Engineer: The target is an immunity protein 63 domain-containing protein from Lactobacillales. Its site is mostly helical, with strands and loops contributing, and mixes aromatic and charged side chains.

Target: MRDESEVKIMQLKQELMELLLKIGETNLNQSDLFTEEKPSLFLPEGRTIYLEGDYYYIVGVERGKINSEKKFDNKEDILYYLLQSYVTRIASKNAWANANGDFDRYDTLFQEEQIRLFSIINPKYGERRRKEIDIN

Starting two-helix minibinder: KSEEKREKKDKYLKEQKPIAKAAFDKFVKLYKESGGGNSPEYNKALEDFIELADKQLEAFQNI

Here is the predicted structure of the unmutated complex.
Amino acid sequence: MRDESEVKIMQLKQELMELLLKIGETNLNQSDLFTEEKPSLFLPEGRTIYLEGDYYYIVGVERGKINSEKKFDNKEDILYYLLQSYVTRIASKNAWANANGDFDRYDTLFQEEQIRLFSIINPKYGERRRKEIDIN
Amino acid sequence: KSEEKREKKDKYLKEQKPIAKAAFDKFVKLYKESGGGNSPEYNKALEDFIELADKQLEAFQNI
Repeated sequence: MRDESEVKIMQLKQELMELLLKIGETNLNQSDLFTEEKPSLFLPEGRTIYLEGDYYYIVGVERGKINSEKKFDNKEDILYYLLQSYVTRIASKNAWANANGDFDRYDTLFQEEQIRLFSIINPKYGERRRKEIDIN
Repeated sequence: KSEEKREKKDKYLKEQKPIAKAAFDKFVKLYKESGGGNSPEYNKALEDFIELADKQLEAFQNI
């Protein structure tokens, strides 16, 4: 009999993979660890994604130090957060390729490509990213 | 939005955009010197620039 937390974390991982496939990404980051419960021991380099109570948590370790701890009360928000590094990586590459060495053009293309990629994944995510960018 | 939060975001952008531009110009120079890019050194520098952009956006969102 599978634990409810094990099912939830496996579903989160699978849903992330399905969303990434929409933008052509077929692999998760190898340093991301999905686990059903809070780690009680050493945290490995990269991101550890786990459940505690009704919340999702992400703990990031870089160069042997915890550099981020995030708490999410729903799946939509943690998926948005997890997707960001994939979207920004692709968007930055595409913007770089088309900027012709012009930083202002790069910056504009980078913002537009982030919105485009998030919109392909989920229109609500595209609109969310647009609002985040338009704040500045 | 509160004016205080907008002011903090504006200050962050003023401080970070010149840093991003300097990194971008450095990578443009490396690209030109490599004859169009494809060396391990250029590819690593590009990945570092992409990671900087990601970290800056995340920090901005947490203001």

Analyst: Every structure and outcome here is a computed prediction, not a measurement.

Engineer: Step one is A20I+E47D. Binder A20 rests against target F103, while E47 has no steady contact. If built, would this beat the start?

Analyst: Probably not; it is predicted to fall short. No reliable pose emerges, so crowding by isoleucine is only a guess.

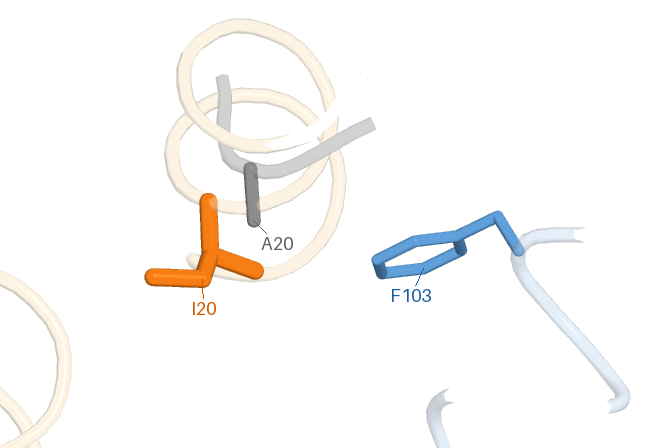
A20I beside target F103, with the old side chain gray, the new orange and target residues blue. Only one of the repeated predictions is pictured each time, with dashes for its possible hydrogen bonds; some don't hold up in repeat predictions, and the text doesn't count them.

Engineer: In I50Y+E58V, the isoleucine lies against target R89, S92 and K93, and the glutamate hydrogen-bonds to target Y81. Would this variant be preferred?

Analyst: No, neither it nor the start is predicted to bind better, so the start stays. Tyrosine keeps target S92 and K93, and valine grazes Y81. Both positions seem tolerant.

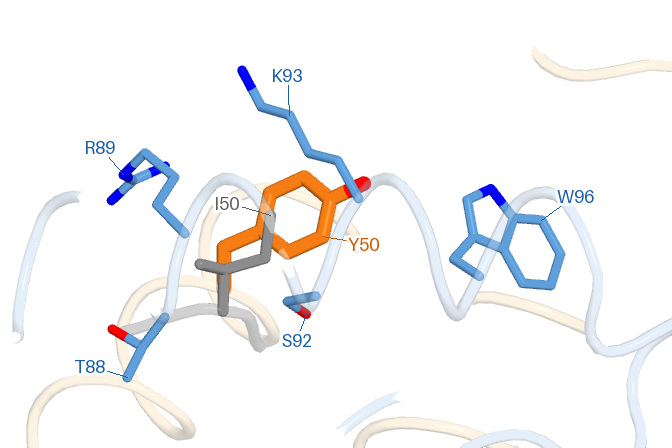
I50Y near target R89, S92 and K93.

Engineer: A53Q+D54V changes helix 2. The alanine touches target F110; the aspartate touches target S85 and hydrogen-bonds to T88. Is this a stronger binder?

Analyst: Yes, far stronger in prediction, and it becomes the best design so far. Glutamine keeps target F110 and hydrogen-bonds to Y106, while valine meets target S85, T88 and R89. Binder E51 and E58 gain salt bridges to target R89 and R47, respectively. Longer polar reach and added packing may both help.

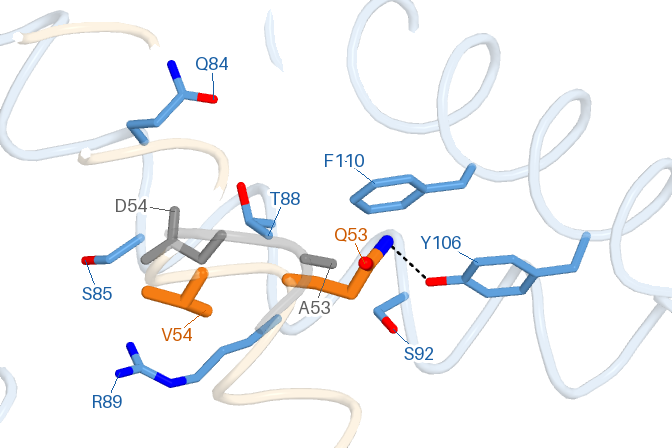
A53Q+D54V with target S85, T88, R89, Y106 and F110.

Engineer: K21Y+Q53L replaces that glutamine and a lysine touching target F103. Does it improve affinity over the best design so far?

Analyst: No, predicted affinity is far poorer. Leucine keeps target F110 but cannot hydrogen-bond to Y106, and the new tyrosine finds no steady partner. Either loss could matter.

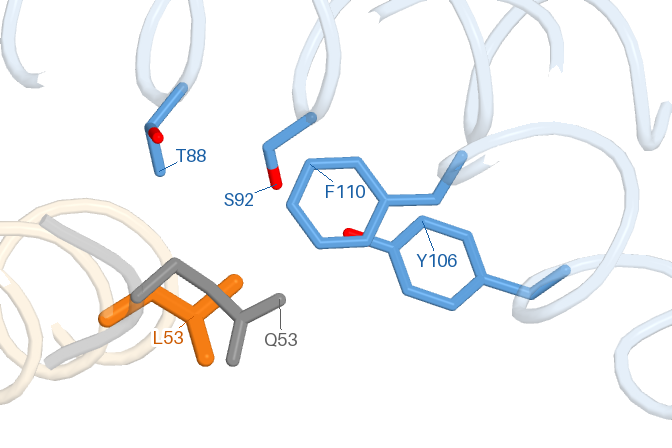
Q53L beside target Y106 and F110.

Engineer: E51D+K55E+E58N+Q61E alters salt bridges to target R89, E62 and R47, plus a glutamine contacting target K70, Y81 and E132. Would it come out ahead?

Analyst: Probably not; it is expected to fall far short. Of those bridges, only the one to target R89 survives, and the hydrogen bond to target E132 disappears. The new glutamates probably suit the acidic target E62 and E132 poorly.

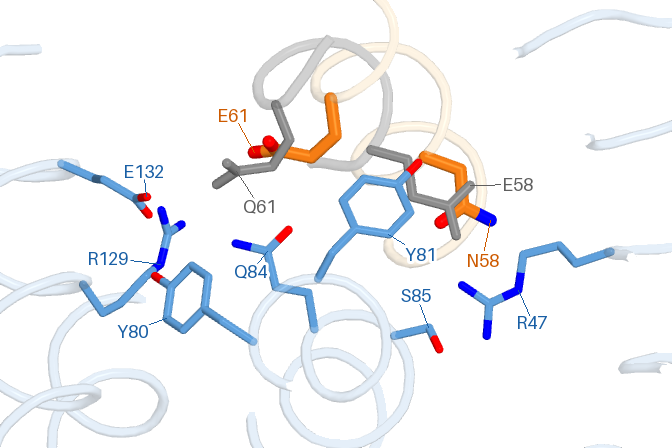
E58N+Q61E near target R47, Y81, Q84 and E132.

Engineer: Q53H+N62W replaces the glutamine bonded to target Y106 and an asparagine that touches target K70 and hydrogen-bonds to Y81. Would it be preferred?

Analyst: No, the best design so far is modelled to bind far better. Histidine retains the hydrogen bond, but tryptophan moves to target R129, and nearby bonds to target R47 and K70 vanish. Bulk may disturb the helix end, though neither mutation is isolated.

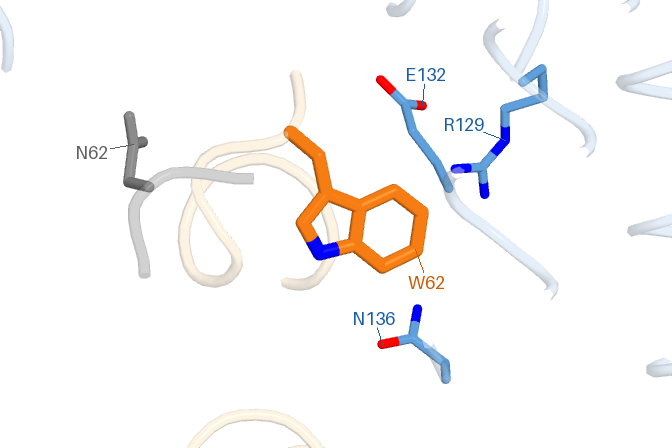
N62W near target R129, E132 and N136, with the old binder laid onto the new pose.

Engineer: In L13F+K21R+E51K+K55R, the first pair touch target N136 and F103, and the second pair bridge to target R89 and E62. Is it stronger?

Analyst: No, it is predicted to be weaker. Binder R21 adds a bridge to target D104, and F13 and R55 keep their partners, but K51 loses target R89. Like-charge repulsion is a plausible cause.

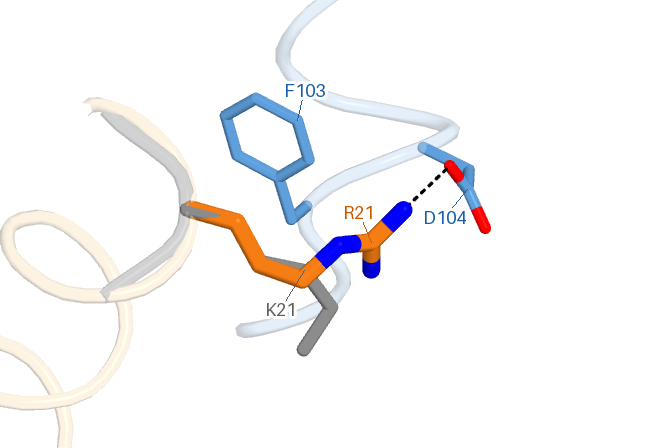
K21R beside target F103 and D104.

Engineer: Next is F49L+I50M+E51N+Q61T. On the target, the phenylalanine touches Y106; the isoleucine R89, S92 and K93; the glutamate R89; and the glutamine K70, Y81 and E132. Does affinity improve?

Analyst: No, computed affinity is far poorer. Leucine keeps its contact, but methionine holds only target R89, asparagine trades a salt bridge for a hydrogen bond, and threonine scarcely reaches the target. These losses probably add up.

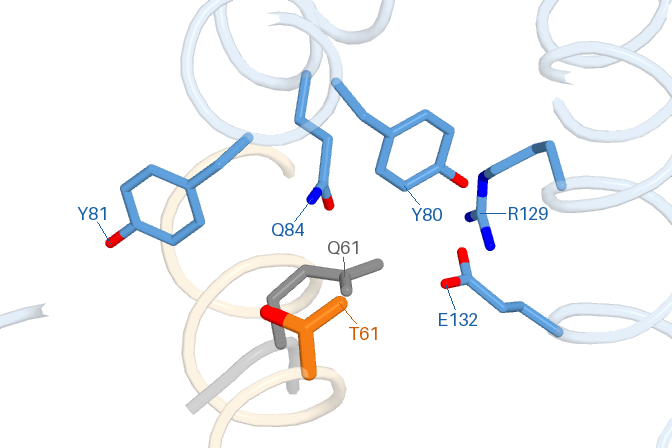
Q61T near target Y81, Q84 and E132.

Engineer: A20L+F24G+F27Y+V28L changes the helix 1 face covering target W96 and F103. Binder F24 touches both, plus target G101, D102 and Y106. Would this beat the best design so far?

Analyst: Probably not; it is predicted to fall far short, with no dependable pose. Glycine removes a broadly contacting ring, a likely cause, although the other mutations may contribute.

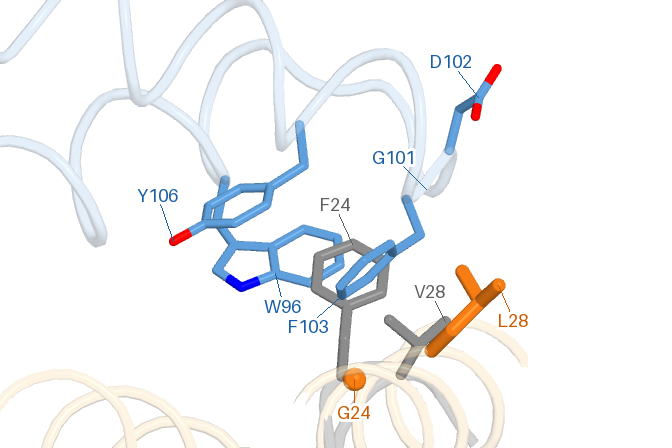
F24G+V28L with target W96, G101, F103 and Y106.

Engineer: Y42E+E58D changes a hydrogen bond partner of target W96 and a salt bridge partner of target R47. Would it be preferred?

Analyst: No, predicted binding is about even, so it is not kept. Binder E42 has no steady contact, and D58 hydrogen-bonds to target Y81. Neither original bond appears essential.

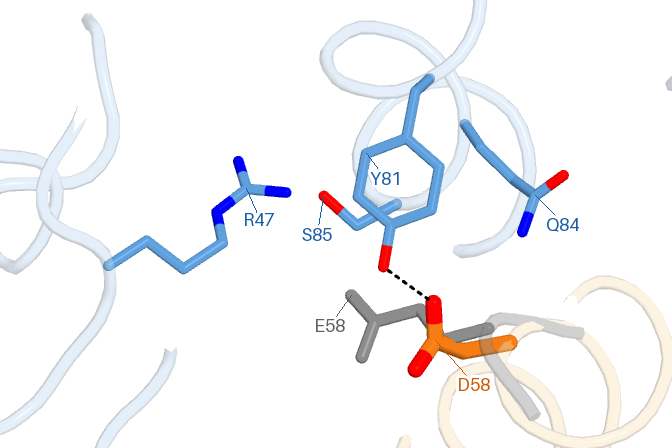
E58D near target R47 and Y81.

Engineer: In K1M+L57M, the terminal lysine has no steady contact and the leucine touches target Q84. Is this a stronger binder?

Analyst: Yes, it is predicted to be stronger, and both mutations carry forward. Binder M1 stays uninvolved, while M57 spans target Q84, T88 and R129. That wider packing is the likelier explanation.

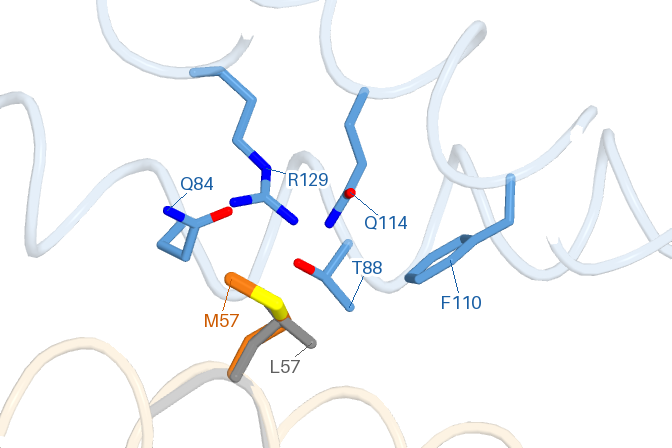
L57M with target Q84, T88 and R129.

Engineer: Consider F24L+Y31F+Q53Y+Q61S. On the target, the phenylalanine covers the W96 and F103 patch, the tyrosine touches W96, and the glutamines hydrogen-bond to Y106 and E132. Is affinity better?

Analyst: No, modelled affinity is far poorer, and the pose is uncertain. Losing the ring at binder position 24 may hurt, but so may replacing either glutamine.

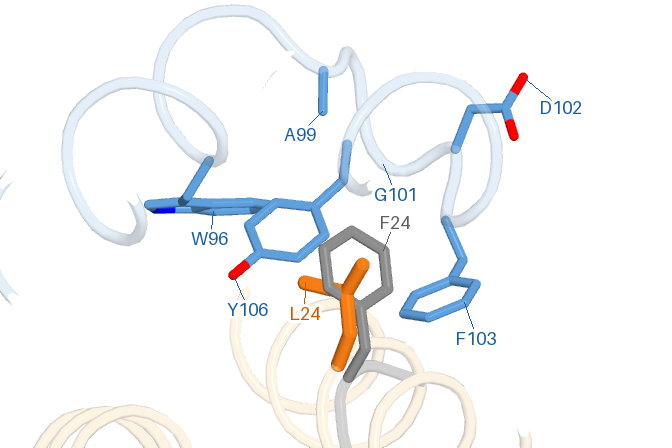
F24L near target W96, F103 and Y106, with the variant laid onto the earlier design's pose.

Engineer: In D10K+F27V+V54E+M57W, the aspartate has no steady partner. On the target, the phenylalanine touches W96; the valine S85, T88 and R89; and the methionine Q84, T88 and R129. Would it come out ahead?

Analyst: Most likely, yes; with better predicted binding, it becomes the best design so far. Lysine reaches target I135 and N136, valine keeps target W96, and glutamate bridges to target R89. Tryptophan spreads across target T88, F110, R129, E132 and I133. Broader packing and charge pairing may share the credit.

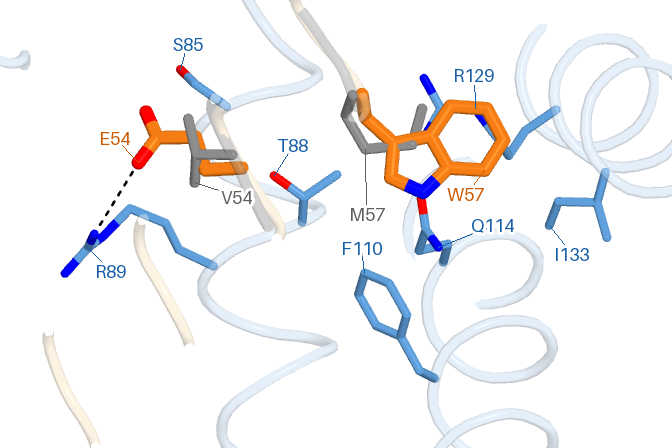
V54E+M57W with target T88, R89, F110, R129 and I133.

Engineer: Q53R+E54V replaces that bridging glutamate and the glutamine against target Y106 and F110. Would it be preferred?

Analyst: No, predicted binding is about equal, so neither mutation is kept. Arginine trades the hydrogen bond to target Y106 for a bridge to D107. Valine regains target T88, and binder E51 takes over pairing with target R89. The exchanges seem to balance.

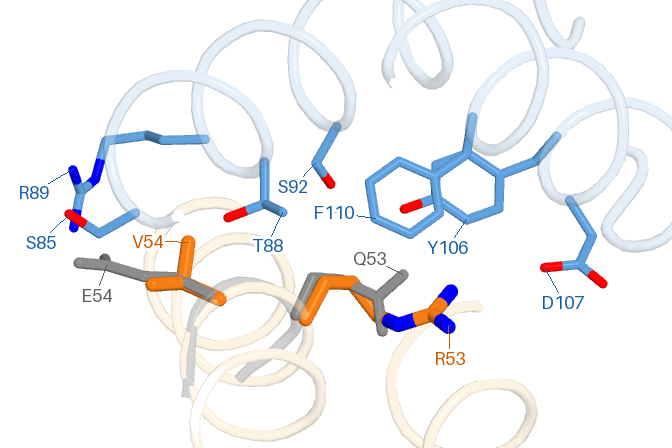
Q53R+E54V near target T88, R89, Y106 and D107.

Engineer: In R6A+K21Q+F24E+F60L, the old residues touch target I135, F103, the aromatic patch around W96, and E132, respectively. Is it stronger?

Analyst: No, it is predicted to be far weaker, without a trustworthy pose. A charge at binder position 24 would be costly to bury among aromatic rings, though that effect is not isolated.

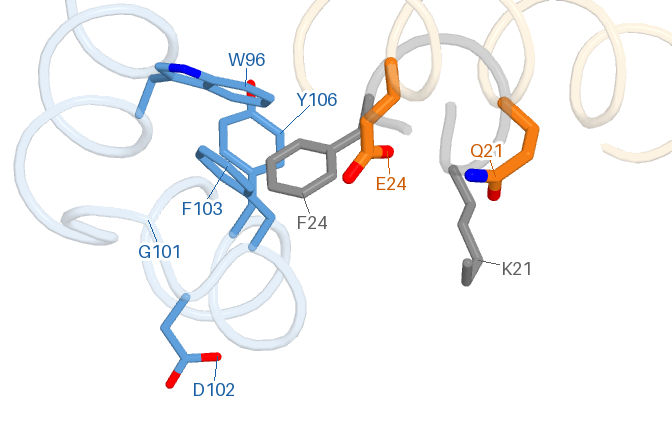
K21Q+F24E near target W96, F103 and Y106.

Engineer: R6M+Q53Y replaces the arginine on target I135 and the glutamine bonded to target Y106. Does it give better affinity?

Analyst: No, expected affinity is far poorer. Tyrosine contacts target F103, Y106 and F110, hydrogen-bonding to D107 instead. Binder M6 has no steady contact, and K10 loses target I135 and N136. Loosening this end of helix 1 may outweigh the added packing.

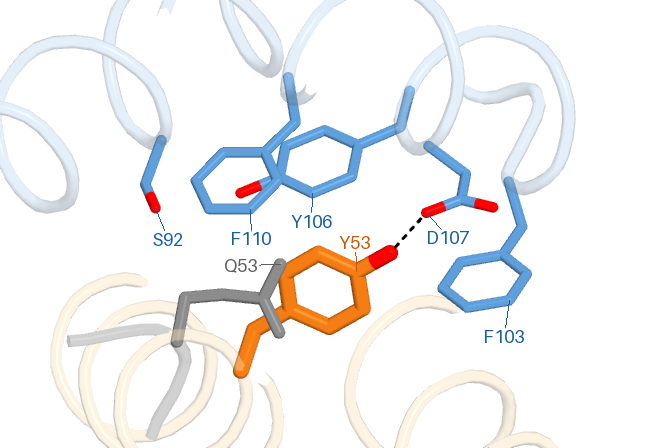
Q53Y with target F103, Y106, D107 and F110.

Engineer: Which design is best overall?

Analyst: The start plus K1M+D10K+F27V+A53Q+D54E+L57W, with a confidently modelled interface and far better predicted binding than the start: MSEEKREKKKKYLKEQKPIAKAAFDKVVKLYKESGGGNSPEYNKALEDFIELQEKQWEAFQNI

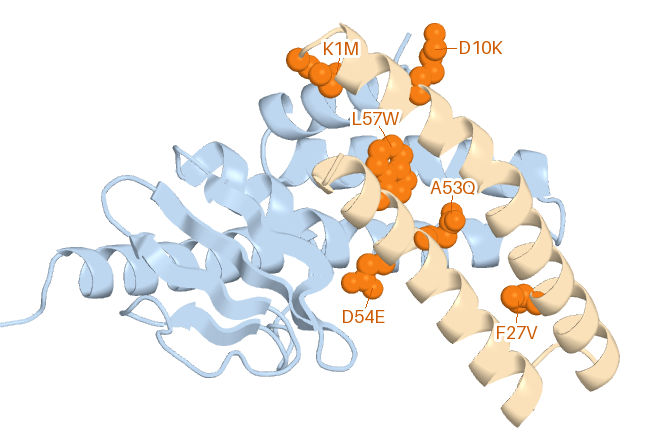
The final complex, target pale blue and binder pale orange, with side chains that differ from the start as orange spheres.

Engineer: What does this target want from a binder?

Analyst: The predictions favor binder F24 against target W96, F103 and Y106, and a large hydrophobic residue at binder position 57, reaching target T88 and R129. At binder position 53 they favor a flexible polar side chain, glutamine or arginine, while 54 accepts valine or glutamate. They also favor an acid near target R89, a base facing target E62, and binder Q61 and N62 hydrogen-bonding to target E132 and Y81.

They disfavor replacing binder F24, putting leucine or rings at 53, reversing charges at 51 or 55, and adding bulk at 20 or 62. Every step combines mutations, so each of these preferences remains an inference.